Substitutions in a nanobody designed against the ribonuclease P protein

Our target is the protein component of ribonuclease P from Pseudomonadota.

Here is its sequence: MVSPTGADQGFRSAHRLHKTDEYSSVFAFRRALRGRFYMLHYRPNGLDTARLGVVVAKKLAKRANVRNLVKRIAREIFRRQRIELPAMDLVVRLNAPVAKATRAEINLDLLSLLQRLPRQ

And here is the starting nanobody, numbered sequentially along the chain: EVQVVESGGGLVQPGGSLRLSCAASGFGDRFVLARIGWYRQAPGNQHERVAIIAIDGYTQYPDSVKGRFTISRDNAKNTGYLQMNSLKSEDTAVYYCATTLFSVDRPARRYWGQGTQVTVSS

Modelled complex:
Amino acid sequence: MVSPTGADQGFRSAHRLHKTDEYSSVFAFRRALRGRFYMLHYRPNGLDTARLGVVVAKKLAKRANVRNLVKRIAREIFRRQRIELPAMDLVVRLNAPVAKATRAEINLDLLSLLQRLPRQ
Amino acid sequence: EVQVVESGGGLVQPGGSLRLSCAASGFGDRFVLARIGWYRQAPGNQHERVAIIAIDGYTQYPDSVKGRFTISRDNAKNTGYLQMNSLKSEDTAVYYCATTLFSVDRPARRYWGQGTQVTVSS
């Protein structure tokens, strides 16, 4: 009766950045793509998969439900696209207000940035 | 069924030009959400990316072809193109089109053509 101990905190996944130093490591690599609403920071990770962190500052989205929606959208897009992404640690950071943007515009911006990631 | 078909390959002398086409069918209205890429593979080598065009028109080229190759797309015709100018013997390879459909509501999926031979020889 011992199978899932540390994994019983249950919400970490192999495809997410969890710790502050993982985010800092991506930012310190100093590679980013600028979109209309997002910045996509990236660093090769030496693993077999891309991983995602998301940053949404309160000053760009003051309401918590808006911040949570932006994070959910980014995670959903990433999850569906991950198999076609290079093995990089990615940080998607909101970089402009979204109050007047449609959901389609927000989604297209992230999709476009993911397509720009350097590839071999 | 989804299909990707390359055409336009052939034999050409050094310094010549060819235009490859990548016709996609079965994508319906979603072709505008596809990234189009051209790749090539010479015997004994791994495949090499030679061009991509993203859904917003952003393009990438490796240094080996930059300035000589131009990728473009015509979304009304569900077709991508690779214009190859100033061809060199080193460009001899099978050229593959890959069309990767990205979407919000479905897993990303890549579709490959069967390839078209390009031979640059005097």
């Amino acid at each position: 009766m011992v199978s899932p101990t540390g994994a019983d905190q249950g919400f970490r996944s192999a495809h997410r950045l969890h710790k502050t130093d993982e985010y800092s490591s991506v930012f310190a690599f100093r590679r980013a793509l600028r979109g209309r609403f997002y910045m996509l920071h990236y660093r090769p990770n030496g693993l077999d998969t891309a991983r995602l962190g998301v940053v949404v500052a309160k000053k760009l989205a003051k309401r918590a439900n808006v911040r949570n929606l932006v994070k959910r959208i980014a995670r959903e897009i990433f999850r569906r696209q991950r198999i076609e992404l290079p093995a990089m640690d990615l940080v998607v950071r909101l970089n402009a207000p979204v109050a007047k943007a449609t959901r389609a515009e927000i989604n297209l911006d992230l999709l476009s940035l993911l397509q720009r990631l350097p590839r071999q | 069924e989804v299909q990707v078909v390359e055409s336009g390959g052939g034999l050409v002398q050094p310094g010549g030009s060819l235009r490859l086409s990548c016709a996609a069918s079965g994508f319906g209205d979603r072709f505008v959400l596809a990234r189009i890429g051209w790749y090539r593979q010479a015997p004994g080598n791994q495949h090499e990316r030679v061009a991509i065009i993203a859904i917003d028109g952003y393009t990438q080229y490796p240094d080996s072809v930059k300035g000589r190759f131009t990728i473009s797309r015509d979304n009304a015709k569900n077709t991508g193109y690779l214009q190859m100018n100033s061809l060199k013997s080193e460009d001899t390879a099978v050229y593959y089109c890959a069309t990767t459909l990205f979407s919000v509501d479905r897993p990303a999926r890549r579709y490959w053509g069967q390839g078209t031979q390009v031979t640059v020889s005097s």

Every structure and outcome that follows is computed, and none has been measured.

We begin with F102W, in the binder's CDR3, where the phenylalanine rests against target residues Q81, L111 and Q115. Predicted binding is essentially unchanged, so the starting design remains our best so far, the incumbent. The tryptophan keeps those partners and adds the target's E84, L85 and L114, but the binder's R35 loses its packing with target R119, and its A108 with target Q81. The gains and losses may simply cancel.

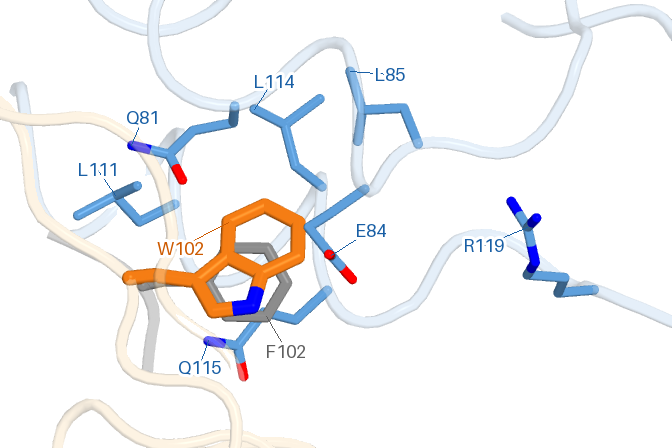
F102W is shown with the old side chain in gray, the new one in orange, and target residues including Q81, L111 and Q115 in blue. In every panel, a dashed line is a polar contact in that particular model; only those that persist from model to model count as bonds in the text.

One position along, we have S103Y. The serine forms a backbone hydrogen bond with the target's Q81. This design is inferior by the score, and serine stays. The tyrosine variant cannot be placed reliably on the target, so we can only suspect that the loop has trouble fitting a large ring here.

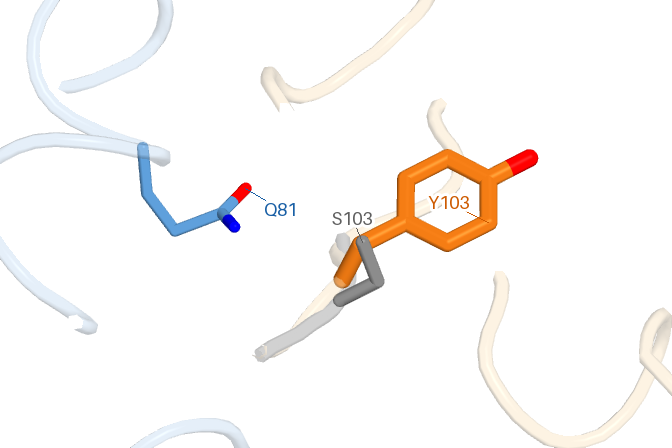
S103Y is shown beside target Q81.

Trial three is F102L, replacing the ring that lies against the target's Q81, L111 and Q115. Predicted binding is sharply reduced, and we keep the incumbent. No dependable model of the complex emerges. Leucine is also hydrophobic, which suggests that the size or flat face of the ring matters too.

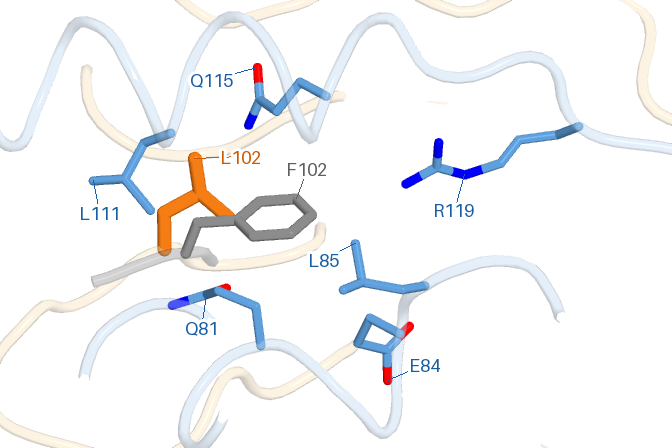
F102L is shown among target residues including Q81, L111 and Q115.

Now to CDR1 and R35W. The arginine leans on the target's Q115 and R119, putting positive charge next to positive charge. The substitution is expected to hurt badly, and it is dropped. The binding arrangement becomes uncertain, leaving no contacts to read, but tryptophan may be too bulky or rigid for this spot.

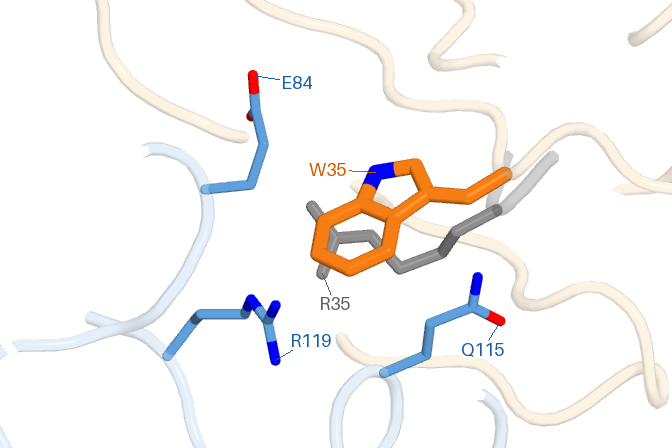
R35W is shown with target E84, Q115 and R119.

Next door is A34Y, where the alanine only grazes the target's Q115. Predicted binding is reduced, so the incumbent stands. Again we have no trustworthy pose, and crowding by the tyrosine is only a guess.

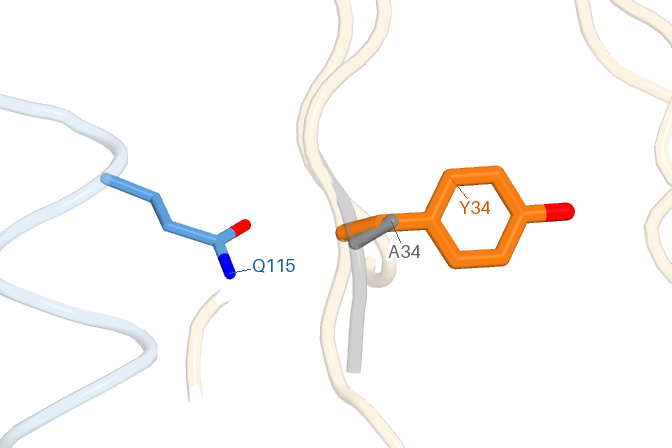
A34Y is shown near target Q115.

Trial six, P107L, changes a CDR3 proline in marginal contact with the target's R80. By the score the designs are about level, and proline stays. The leucine does settle against R80, while the salt bridge from binder D56 to target R116 disappears. Closer contact at one position need not improve the whole.

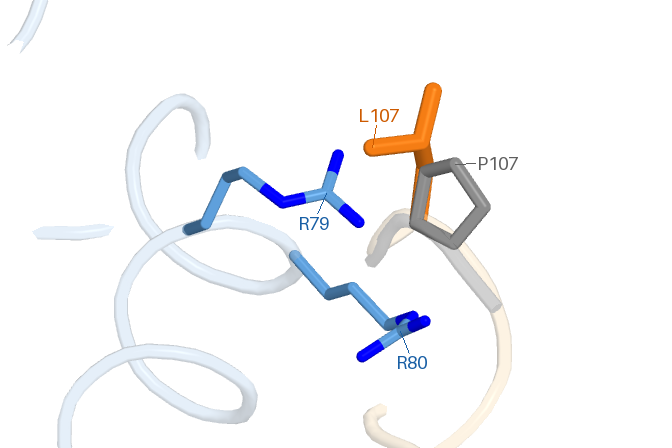
P107L is shown with target R79 and R80.

In CDR2 we come to D56V. The aspartate sits against the target's S112 and makes that salt bridge with R116. Predicted binding is about the same, and the substitution is not kept. Valine merely brushes S112 and cannot pair with a charge, so the salt bridge seems to be worth little, as is common for ion pairs exposed to water.

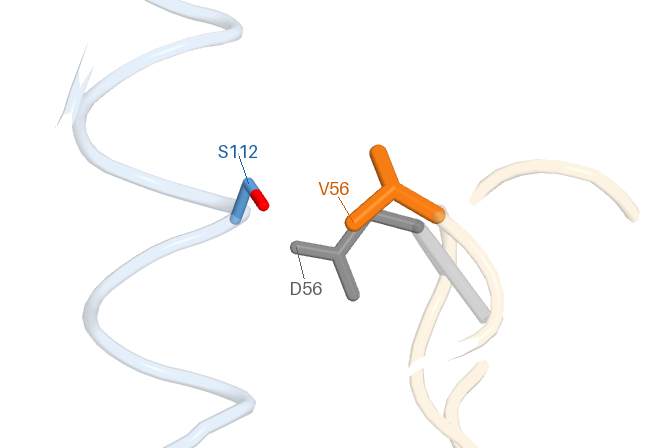
D56V is shown near target S112, with the old binder laid onto the new pose.

Trial eight is A34V, at the CDR1 alanine that skims the target's Q115. Predicted binding is improved, and this becomes the incumbent. The valine itself still hardly reaches Q115, but the binder's Q60 gains a hydrogen bond to the backbone of target R119. The benefit may therefore be indirect: a small branched side chain could adjust how the binder sits, where tyrosine was perhaps too large.

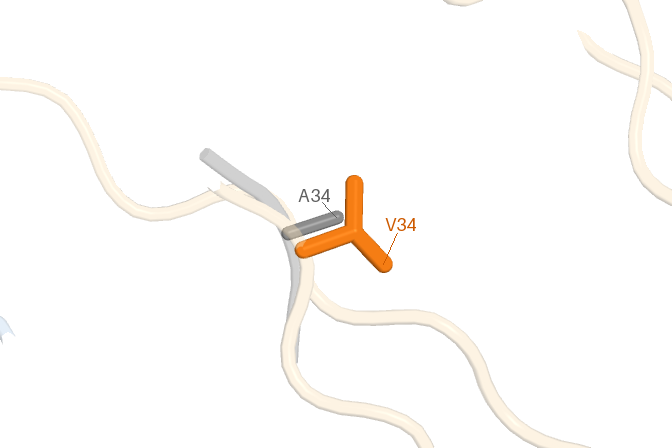
A34V is shown with no target residue close enough to be drawn.

With V34 in place, we take I55L in CDR2. In the incumbent, the isoleucine contacts the target's S112 and Q115, with a backbone hydrogen bond to the latter. The new design is superior by the score, and we carry it forward. Leucine preserves those interactions and also reaches the target's L108 and L111. It is the same size as isoleucine but branches farther from the backbone, which probably suits this hydrophobic stretch of helix.

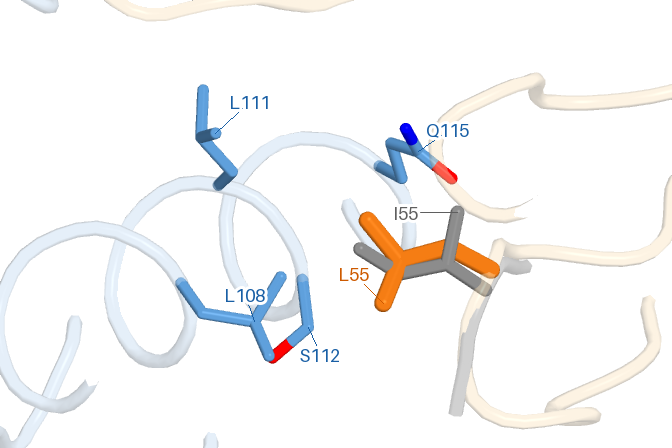
I55L is shown with target L108, L111, S112 and Q115.

Trial ten is V32I, at a CDR1 valine with no consistent contact with the target. The substitution is expected to make little difference, and valine stays. Isoleucine finds no lasting partner either, so its extra carbon apparently adds nothing to the interface.

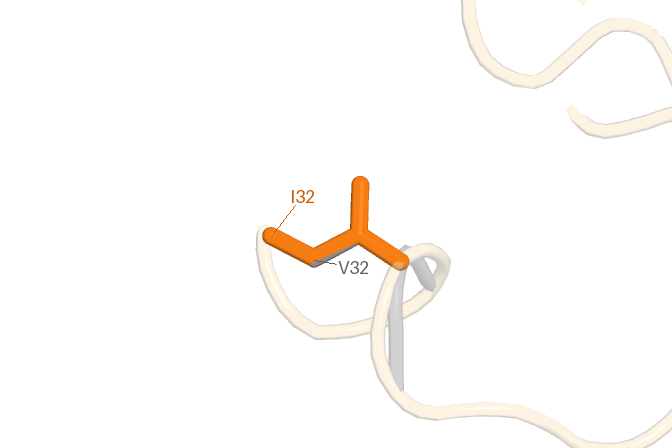
V32I is shown with no target residue near enough to appear.

Back in CDR3, T100F replaces a threonine lying against the target's E84. By the score it is far inferior, and we set it aside. The phenylalanine still touches E84, and the binder's R110 is no longer near the like charge of target R119, so the contacts do not explain the loss. Possibly a large nonpolar ring is a poor neighbor for a carboxylate that needs water or polar partners.

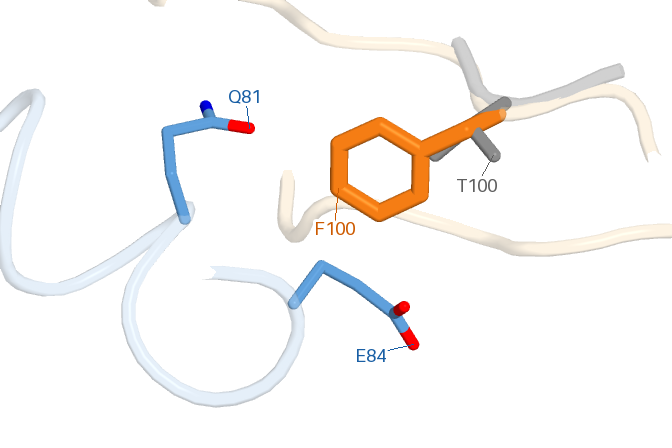
T100F is shown with target Q81 and E84.

Trial twelve repeats F102W, now alongside the binder's V34 and L55. Here the phenylalanine meets the target's Q81 and Q115. Predicted binding is reduced, and the incumbent holds. Tryptophan again extends to the target's E84, L85, L111 and L114, so contacts alone would mislead us. The larger ring may carry a cost in fit that cancels its gains in one design and outweighs them in another.

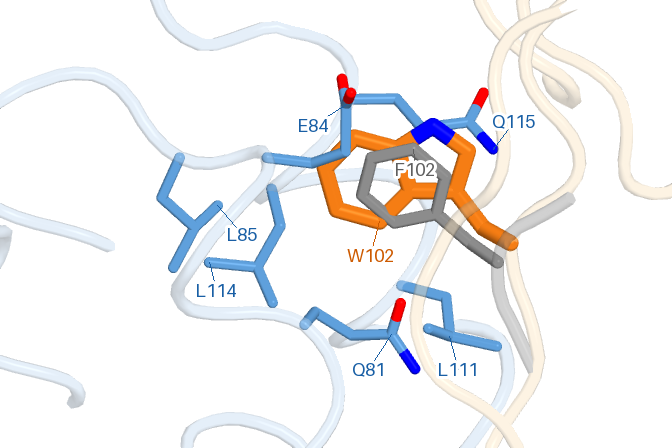
F102W is shown with target Q81, E84, L85, L111, L114 and Q115.

F102L also returns on this background, replacing the same ring against the target's Q81 and Q115. It is expected to hurt severely, and phenylalanine stays. As before, leucine gives no reliable pose. Taken together, these trials suggest that the site favors an aromatic ring, with nothing to gain from enlarging it.

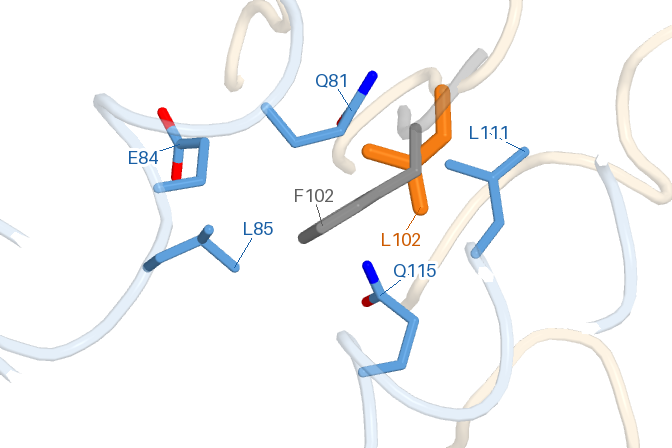
F102L is shown with target Q81, E84, L85, L111 and Q115.

Next is R106K, at a CDR3 arginine just within reach of the target's R80 and Q81. Predicted binding is practically unchanged, so we keep arginine. The lysine variant makes a backbone hydrogen bond with Q81, but swapping one positive side chain for another seems to matter little here.

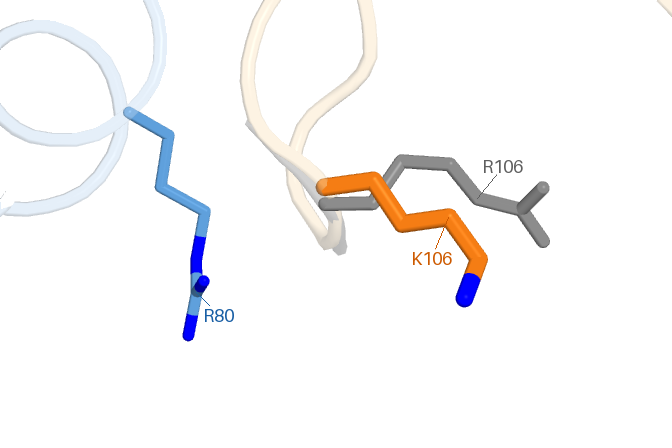
R106K is shown beside target R80.

Trial fifteen is D56E. The aspartate touches the target's S112 and pairs with its R116. The result is far inferior by the score, and aspartate stays. Glutamate hydrogen-bonds to S112 and gives up the salt bridge. But remember that valine loses the same bridge without penalty, so that alone cannot be the reason. Perhaps the longer side chain puts its charge somewhere unfavorable, though the contacts do not settle it.

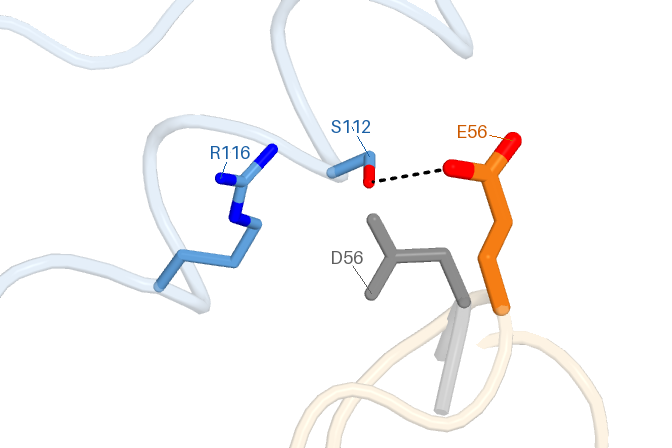
D56E is shown with target S112 and R116.

Now consider R35L in CDR1. In the incumbent, the arginine forms a salt bridge with the target's E84, rests on its Q115 and lies near the positive charge of its R119. The substitution is expected to help, and we have a new incumbent. Leucine fits against Q115 and R119, and the binder's F102 gains contact with target L85 and L111. Meanwhile, binder D56 loses its bridge to target R116, and binder R110 no longer packs against target E84 or sits close to R119. Less repulsion and better hydrophobic packing plausibly outweigh the lost salt bridges. Since tryptophan also removes the charge and fares badly, size and shape probably count as well.

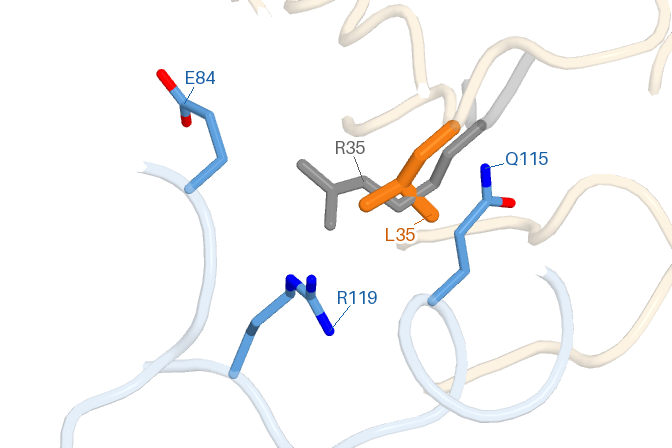
R35L is shown with target E84, Q115 and R119.

The best design overall therefore carries A34V, I55L and R35L. It is far superior to the start by the score, and its interface is predicted with confidence.

Here is its sequence: EVQVVESGGGLVQPGGSLRLSCAASGFGDRFVLVLIGWYRQAPGNQHERVAIIALDGYTQYPDSVKGRFTISRDNAKNTGYLQMNSLKSEDTAVYYCATTLFSVDRPARRYWGQGTQVTVSS

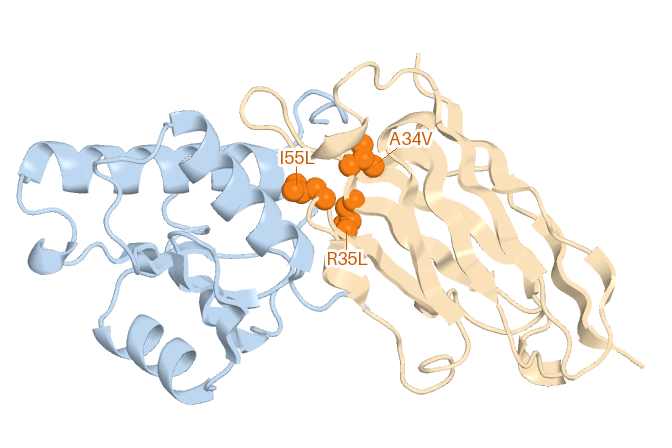
The whole final complex is shown with the target in pale blue, the binder in pale orange, and the side chains changed by A34V, R35L and I55L as orange spheres.

So what does this target want from a binder? The predictions favor well-fitted hydrophobic side chains against the target helix that runs through L108, L111 and Q115. That means phenylalanine at binder position 102, which also reaches target Q81 and L85, and leucine at position 55. They favor an uncharged, medium-sized leucine at binder position 35, beside target R119, and a compact valine at 34.

Around these lie hydrogen bonds involving the backbone: binder L33 and L55 with target Q115, binder Q60 with target R116, L117 and R119, and binder S103, V104 and A108 with target R80 or Q81. The target's E84 is met by the binder's small, polar T100 and by a salt bridge from R110, whose value these trials do not test.

The predictions argue against putting large aromatic rings at binder positions 34, 35, 100 and 103, against trading F102 for leucine or tryptophan, and against glutamate at 56, where aspartate and valine do about equally well. In these models, a side chain's fit counts for more than how much of the target it touches.